Side-chain changes in an antibody Fv directed at the DgcZ GGDEF domain

A protein surface that mixes acidic, basic and small nonpolar patches poses a chemical problem: a binder must replace the water around the polar groups with suitable partners while fitting closely against the rest. The target here was such a surface on the GGDEF domain of the Escherichia coli diguanylate cyclase DgcZ.

Target sequence: LNLYLMLLDIDRFKLVNDTYGHLIGDVVLRTLATYLASWTRDYETVYRYGGEEFIIIVKAANDEEACRAGVRICQLVDNHAITHSEGHINITVTAGVSRAFPEEPLDVVIGRADRAMYEGKQTGRNRCMFIDE

Starting Fv: VH: QVQLVQSGAEVKKPGSSVKVSCKASGGRFDLIFISWVRQAPGQGLEYLGEVDGYEGETNYNKKFKGRVTITADKSTSTAYMELSSLRSEDTAVYYCARSPDSVSSRYYPMKYWGQGTMVTVSS VL: DVVMTQSPLSLPVTLGQPASISCRSSQSHLRNYGYRFLNWFQQRPGQSPRRLIYKVSNRDSGVPDRFSGSGSGTDFTLKISRVEAEDVGVYYCMQYPQGEPTFGQGTKLEIK

Modelled complex:
């Protein structure tokens, strides 16, 4: 199996905070982290990377399988409302996937995933993109 | 309810510019995207671009080579589309359309449509 | 650019009979592993377009259940189970690929 890095960002999280306040925004972050952990395998680790960004380390046989995993995660987020004390919030994420090679520094791998994610945001959000270089 | 009201018909000369307005009511402007679509006589629909009501983020159809400028004014809940360097082939009905209200990035554009604005470009 | 191709372009139908409109994408997305938001719009004569279907198969509120959407990958279909006189108009598919919505060329539905 090959190693892949998936970088995820919550679409329009500032709008979530502006609409519902930061306390509910924090519920969104915590609930999403729990969902992501439950939707991944035991050997796939979910990391909170920044304010609304997450990293998932994925093992897959090839690029296409890794990308299908990323698409699946984006669809699961889209289809699972986040419950809070006063109702439900639907959110989406945009993901970038990059292959991680043993000799590469982590920041290079994250950089490729970030470029893929940026392209996804530019093409409509709520999707997963892959860059092989 | 949700309503999009566009500015009135315009007759323009080649080389000039036109600015069409789209006033949105019946929802939260900061939760929506407004898209612009045109339809030349007897032709199909053509996307021009879009703007969000929250921070004014835009996306444009590259075919128009920077001739289109789309803006949003949150204080008046109004979006604008400006098309410059007009040509006779720009004669069309220009529509605005908006997404549903949502805090997610959006689901699908163009749920609600304006009445259309006829722009005629002739000498 | 992704091209959306509709078939047929002209669709004469007898009242009460079914109608079917095909929409095909010129390519799967890009190295995108490809989540498409395929939509269907109806434009009655002299009117603004109206969204019928979003996310491939979801009817908007107020759209009769005789309209249904289906498909995956590059191939999508709009079906009308029993055509009524009010269904006359032009039908467009649209996808939201890579930041630019792209419309099909339209299918004109007429009562013969």
């Amino acid at each position: 199996l090959n190693l892949y890095l998936m970088l995820l960002d919550i679409d329009r999280f500032k709008l979530v905070n502006d609409t519902y306040g930061h306390l509910i925004g924090d519920v969104v972050l915590r609930t999403l982290a729990t969902y992501l952990a439950s939707w991944t395998r035991d050997y796939e680790t979910v990391y909170r990377y920044g304010g609304e960004e997450f990293i998932i380390i994925v093992k897959a046989a090839n690029d296409e399988e890794a990308c299908r995993a990323g698409v699946r995660i984006c669809q699961l987020v889209d289809n699972h409302a986040i419950t809070h004390s006063e109702g439900h919030i639907n959110i989406t994420v945009t993901a970038g996937v990059s292959r991680a090679f043993p000799e590469e520094p982590l920041d290079v791998v994250i950089g490729r995933a970030d470029r893929a994610m940026y392209e996804g945001k530019q093409t409509g959000r709520n999707r997963c993109m892959f860059i092989d270089e | 309810q949700v309503q999009l009201v566009q500015s009135g018909a315009e007759v323009k000369k080649p080389g000039s510019s036109v600015k069409v307005s789209c006033k949105a009511s019946g929802g939260r402007f900061d939760l929506i995207f407004i898209s612009w679509v045109r339809q030349a006589p007897g032709q199909g629909l053509e996307y021009l671009g879009e703007v969000d009501g929250y921070e004014g983020e835009t996306n444009y159809n590259k075919k128009f080579k920077g001739r289109v400028t789309i803006t949003a004014d949150k204080s008046t809940s109004t979006a604008y589309m400006e098309l410059s360097s007009l040509r006779s082939e720009d004669t069309a009905v220009y529509y605005c359309a908006r997404s549903p209200d949502s805090v997610s990035s959006r689901y699908y554009p163009m749920k609600y449509w304006g009445q259309g604005t006829m722009v005629t470009v002739s000498s | 650019d992704v091209v959306m191709t509709q078939s047929p372009l002209s669709l004469p139908v007898t009242l009460g009979q079914p109608a079917s409109i095909s929409c095909r994408s010129s390519q799967s997305h890009l190295r995108n592993y490809g989540y498409r938001f395929l939509n269907w719009f109806q434009q009655r004569p002299g009117q603004s377009p109206r969204r019928l279907i979003y996310k491939v198969s979801n009817r908007d509120s107020g759209v009769p259940d005789r309209f249904s959407g289906s498909g995956s990958g590059t191939d999508f279909t709009l079906k009308i189970s029993r055509v009524e006189a009010e269904d006359v108009g032009v039908y467009y598919c649209m996808q939201y690929p890579q930041g630019e919505p792209t419309f099909g060329q339209g299918t004109k539905l007429e009562i013969k």

All structures and outcomes were computed from models of the interface, and none was measured. Numbering is sequential along each chain; binder residues carry VH or VL, and unprefixed residues belong to the target. Each variant was built on the current lead and compared with it.

1. VL F37->N, VL K55->R and VL Q98->M were made in the starting design, which had no reliable placement on the target. Predicted engagement probably waned, and the starting design was kept. The variant could not be placed either, so no contacts explained the result.

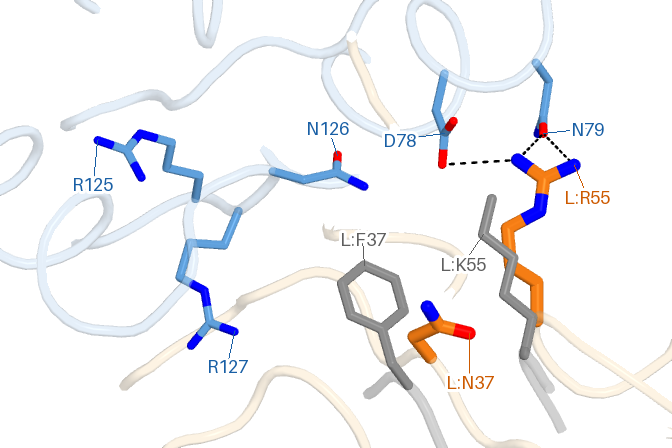
VL K55->R and VL F37->N are shown near D78, N126 and R127, with old side chains gray, new ones orange and target residues blue. Throughout, dashed lines are the polar contacts of just the one model drawn; the description keeps to bonds found in a majority of the models.

2. VL Y33->N, VL P97->A and VL Q98->N likewise replaced residues with no assignable contacts. With these swaps, the binder was predicted to hold the target more firmly, and it became the current lead. A defined complex emerged, in which the VL A97 backbone hydrogen-bonded to R127, VL N33 grazed R68 and V71, and VL N98 grazed R127. Removing proline may have freed the CDR-L3 backbone to make that bond, although no swap was tested alone.

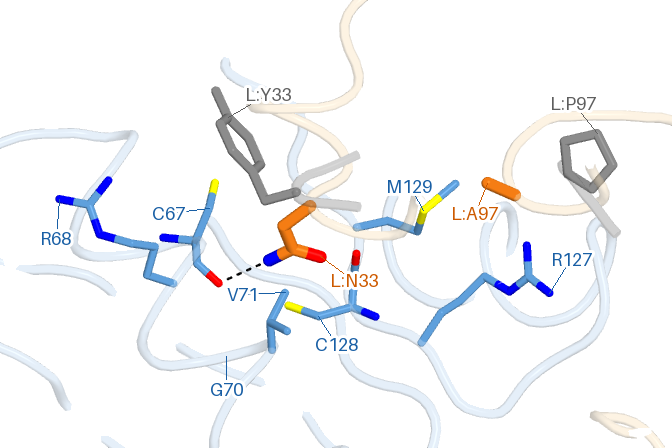
VL Y33->N and VL P97->A are shown with R68, V71 and R127.

3. VH R106->L, VL K55->Y and VL N98->L replaced, respectively, an arginine near the like-charged R125, a lysine salt-bridged to D78 and an asparagine brushing R127. Predicted affinity trailed that of the current lead by a wide margin. No dependable complex formed, suggesting that losing the salt bridge outweighed any relief of repulsion.

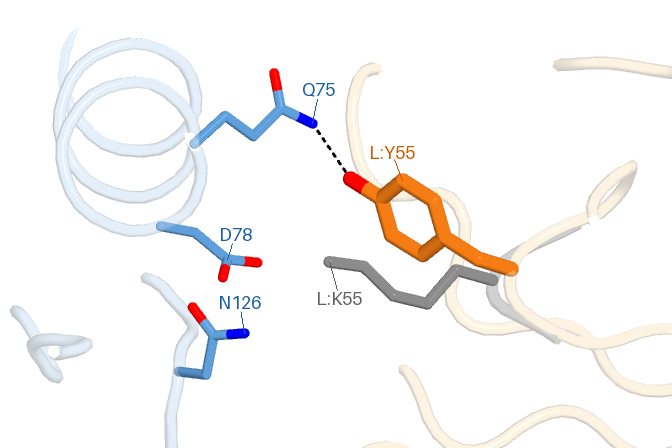
VL K55->Y is shown with Q75, D78 and N126.

4. VH S104->N, VL R31->Y and VL G99->I came next. The serine had grazed N90 and T92, the arginine had paired with D63 and rested against F130, and the glycine had skimmed T123. The variant was predicted to be a better binder and became the current lead. VH N104 settled against N90 and VL I99 against T123, whereas VL Y31 found no steady partner and VL F37 lost its packing against N126. Closer fit of both CDR3 loops plausibly outweighed the losses.

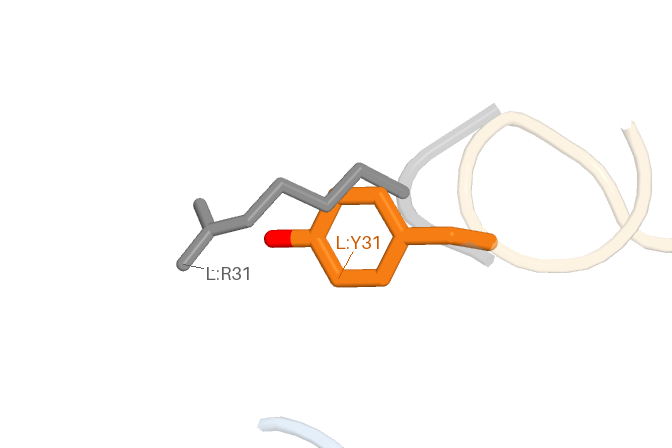
VL R31->Y is shown with the old binder overlaid on the new pose and no target residue close enough to draw.

5. VH R28->Q, VH D52->W and VL Y35->I altered a light contact with T19, a salt bridge to R12, and a ring that lay against C74, Q75, N126 and R127 while hydrogen-bonding to the Q75 backbone. The set appeared strongly detrimental to modelled binding. Placement became uncertain, perhaps because a bulky, neutral tryptophan could not replace the carboxylate facing R12.

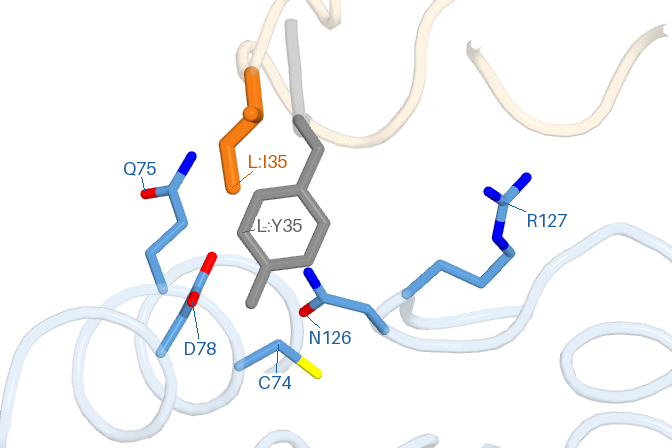
VL Y35->I is shown with C74, Q75, N126 and R127.

6. VH L31->E, VL N33->M and VL I99->H changed residues that had rested against L15 and T19, against R127, and against T123, respectively. Predicted engagement waned sharply, leaving no trustworthy pose. Putting a charge beside the nonpolar L15 was one plausible cost.

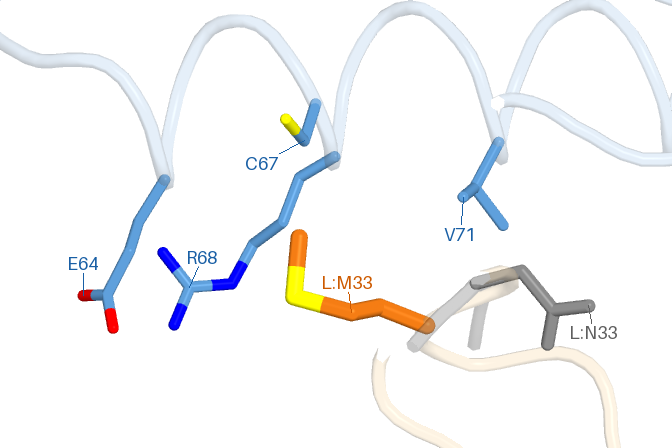
VL N33->M is shown near E64, R68 and V71, with the old binder overlaid on the new pose.

7. VH S105->Q and VL F37->L, at marginal contacts with R12 and N126, accompanied VL K55->N at the D78 salt bridge. With these swaps, the binder was expected to hold the target far less firmly. It could not be positioned reliably, again consistent with a need for positive charge opposite D78.

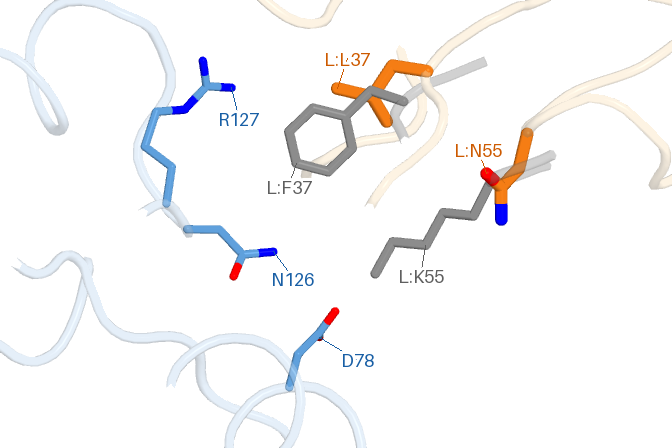
VL K55->N and VL F37->L are shown with D78, N126 and R127.

8. VH Y54->F, VL N33->Q and VL G34->L were combined. The tyrosine had hydrogen-bonded to K14 and D18 and lain against both and L15, the asparagine had contacted R127, and the glycine backbone had bonded to Q75. Computed affinity fell far below that of the current lead, and no clear pose remained. Loss of the tyrosine hydroxyl or of glycine's backbone freedom could have been responsible.

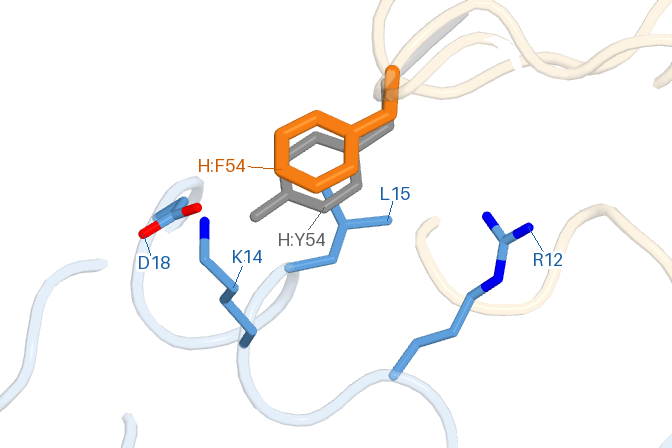
VH Y54->F is shown with K14, L15 and D18.

9. VH D52->W, VH Y54->V and VH V103->Y replaced the partner of R12, the tyrosine spanning K14, L15 and D18, and a valine nestled against L15 and V16. The variant was predicted to be a much worse binder and lacked a settled pose. The swaps may have removed polar bonds while crowding the small nonpolar patch.

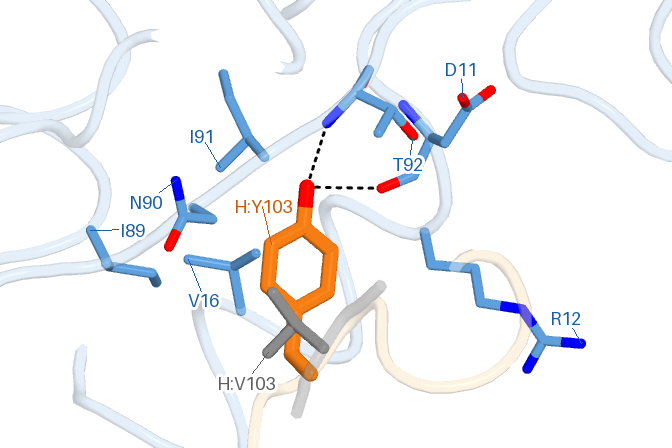
VH V103->Y is shown with R12, V16 and I89.

10. VH Y54->R, VL N32->W and VL Y35->F changed the same VH tyrosine, an asparagine skimming R127, C128 and M129, and the tyrosine bonded to the Q75 backbone. The combination appeared highly detrimental to predicted binding. No credible complex resulted; arginine may have been repelled by K14, or tryptophan may have been too large.

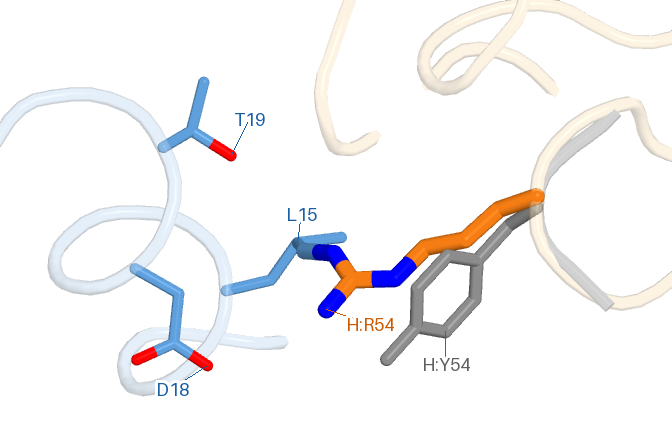
VH Y54->R is shown near L15, D18 and T19, with the old binder overlaid on the new pose.

11. VH R28->L, VH Y107->E and VL K55->S replaced an arginine grazing T19, a tyrosine that contacted T92 and N126 and bonded to the G124 backbone, and the lysine paired with D78. Predicted engagement waned. In a shifted pose, VH L28 still grazed T19, VH E107 bonded to N126 but lay near D78, and VL S55 had no stable contact. VH N104 gained a hydrogen bond to T92 and VL Y31 one to the R125 backbone, while VH E55 lost a salt bridge to K14 and VL Y35 its packing against Q75. Confronting D78 with an acid while removing its lysine was the likely liability.

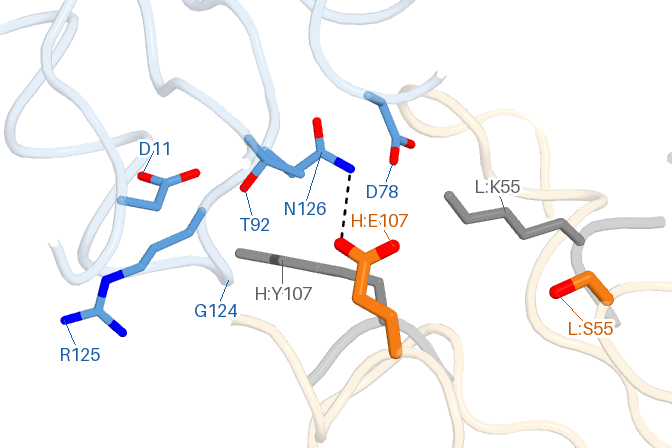
VH Y107->E and VL K55->S are shown with D78, T92 and N126.

12. VH Y54->E, VH V103->W and VL N33->S altered the hydrogen bonds to K14 and D18, the packing against L15 and V16, and the contact with R127. With these swaps, the modelled binder held the target much less firmly. Its position was unreliable, possibly reflecting repulsion from D18 and excess bulk beside V16.

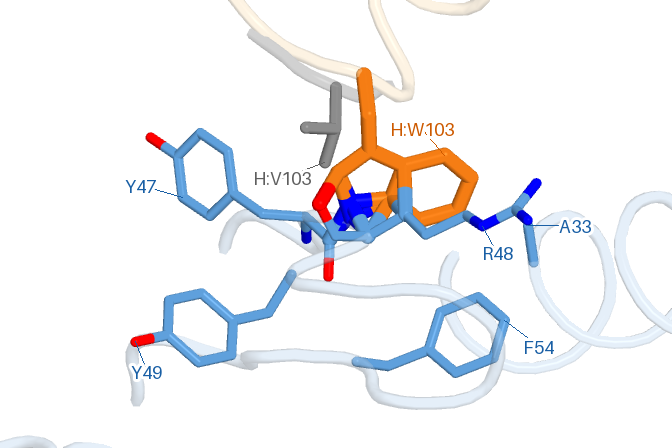
VH V103->W is shown near Y47, R48 and Y49, with the old binder overlaid on the new pose.

13. VH N104->R, VL N33->I and VL I99->Y replaced residues lying against N90, R127 and T123, respectively. Predicted affinity trailed that of the current lead. Without a dependable pose, the contacts offered no explanation.

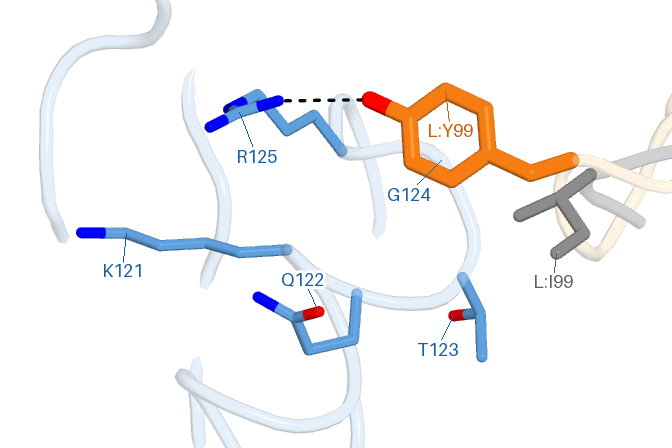
VL I99->Y is shown with Q122, T123 and G124.

14. VH R106->H, VL N33->E and VL Y35->N changed a faint contact with G124, the packing against R127, and the ring spanning C74, Q75, N126 and R127. The variant was predicted to be a worse binder. VH H106 hydrogen-bonded to R12, VH E57 formed a salt bridge with it, and VH V103 reached T19 and Y20. VL N35 bonded to the N126 backbone and met R127, but VL E33 only grazed V71, and VH Y107 lost its bond to G124. The gains around R12 apparently did not offset these losses.

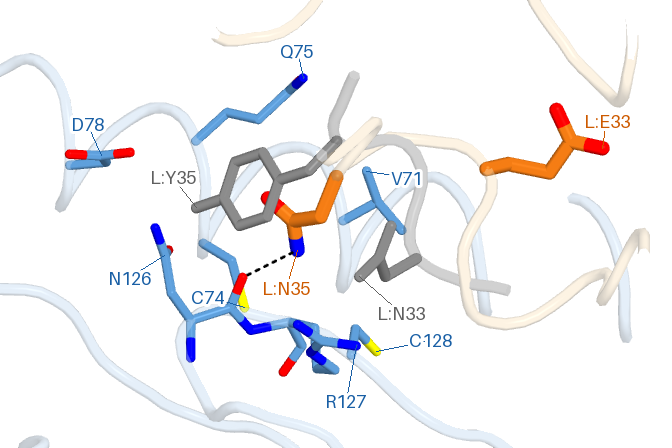
VL Y35->N and VL N33->E are shown with V71, N126 and R127.

15. VL F37->D, VL K55->Y and VL N98->Y replaced a ring brushing N126, the partner of D78 and an asparagine without lasting contacts. The set appeared severely detrimental to computed binding. The pose was again indeterminate, and the missing salt bridge was a plausible cause.

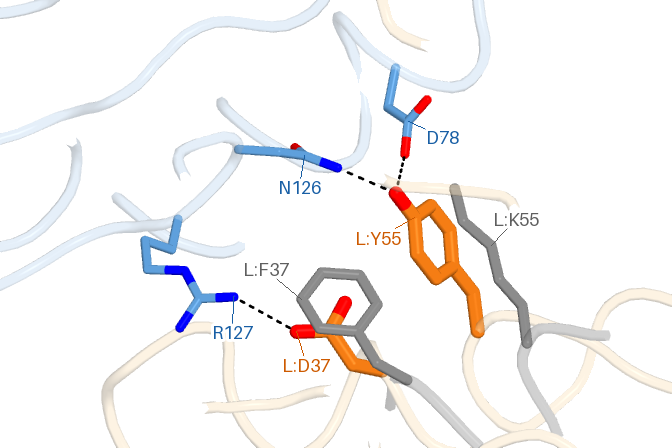
VL K55->Y and VL F37->D are shown with D78, N126 and R127.

16. VL Y31->L, VL N32->T and VL Y35->D all lay in CDR-L1. The first position had lacked a steady partner, the second had skimmed R127 through M129, and the third had covered C74, Q75, N126 and R127. Predicted engagement intensified, and the variant became the current lead. VL L31 lay against E64, while VL T32 contacted M129 and made a backbone-to-backbone hydrogen bond with C128. VL D35 had no stable contact, but VL N33 gained packing against V71 and a bond to Q75, and VL F37 regained N126. Neighbouring residues thus seemed able to compensate for the lost ring.

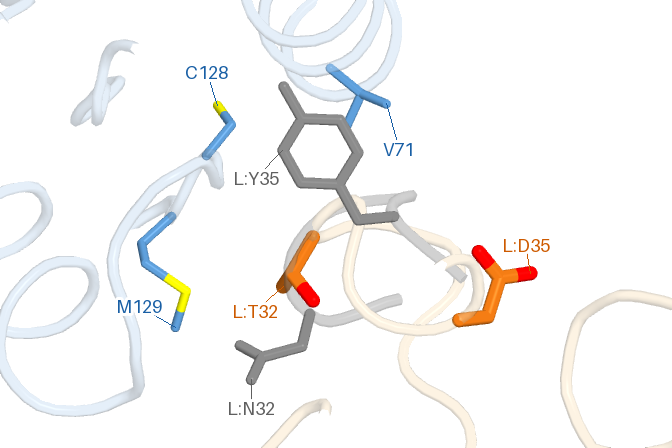
VL Y35->D and VL N32->T are shown near V71, C128 and M129, with the old binder overlaid on the new pose.

17. VH R28->N and VH R106->N, at slight contacts with T19 and G124, accompanied VL N33->E. That asparagine had lain against V71 and R127 and bonded to Q75 and the N126 backbone. With these swaps, the binder was predicted to hold the target far less firmly and had no secure placement. Glutamate's side chain cannot donate hydrogen bonds, which may have undone this network.

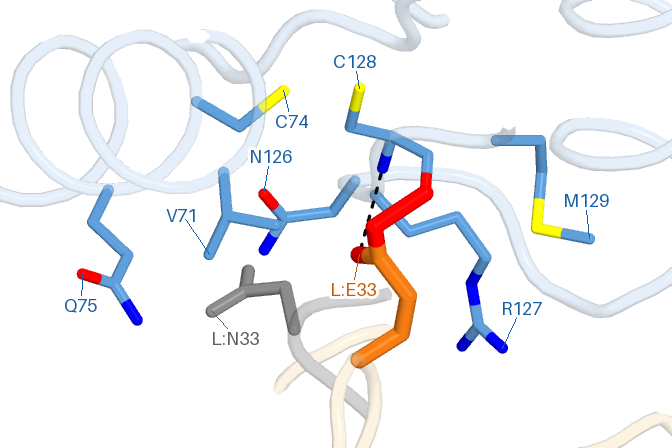
VL N33->E is shown with V71, Q75, N126 and R127.

18. VH D52->E, VH Y107->S and VL I99->L replaced the acid paired with R12, a tyrosine that covered T92, R125 and N126 and bonded to the G124 backbone, and the isoleucine against T123. Predicted affinity far exceeded that of the current lead, and the swaps were kept. VH E52 retained the salt bridge, VL L99 still met T123, VH S107 bonded to N126, and VH N104 gained a bond to T92. The smaller serine may have made room for that bond, which had also appeared when the tyrosine was removed in variant 11, but the three contributions could not be separated.

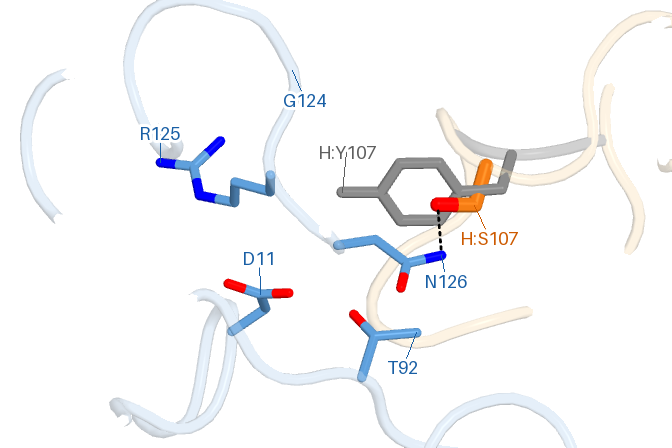
VH Y107->S is shown with T92, G124, R125 and N126.

Variant 18 was the best design, with predicted binding far better than at the start. It accumulated the swaps of variants 2, 4, 16 and 18, ending with VH E52, VH N104, VH S107, VL L31, VL T32, VL N33, VL D35, VL A97, VL N98 and VL L99.

Final Fv: VH: QVQLVQSGAEVKKPGSSVKVSCKASGGRFDLIFISWVRQAPGQGLEYLGEVEGYEGETNYNKKFKGRVTITADKSTSTAYMELSSLRSEDTAVYYCARSPDSVNSRSYPMKYWGQGTMVTVSS VL: DVVMTQSPLSLPVTLGQPASISCRSSQSHLLTNGDRFLNWFQQRPGQSPRRLIYKVSNRDSGVPDRFSGSGSGTDFTLKISRVEAEDVGVYYCMQYANLEPTFGQGTKLEIK

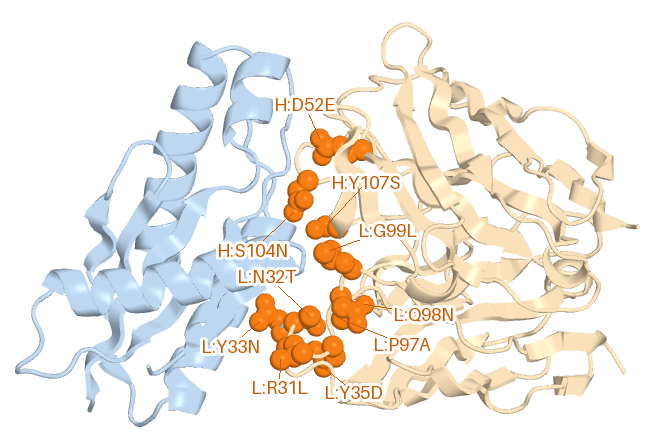
The final complex is shown with the target pale blue, the binder pale orange and side chains that differ from the start as orange spheres.

In VH, the predictions favored an acid at position 52 facing R12 and a tyrosine at 54 bonding to K14 and D18. Aliphatic VH L31 and VH V103 covered the patch around L15, while small polar VH N104 and VH S107 bonded to T92 and N126. In VL, they favored positive charge opposite D78, supplied in the final model by VL K55 and VL R36 and supported by a hydrogen bond from VH Y108. They also favored VL N33 against V71, R127 and C128, a VL A97 backbone free to bond with R127, and a branched aliphatic residue at VL position 99 against T123.

The predictions disfavored variants that replaced VH Y54, VL K55 or VL N33, put aromatic rings at VH positions 52 or 103 or VL position 99, or brought an acid close to D78. Because every swap came with others, these preferences remained inferences from combinations.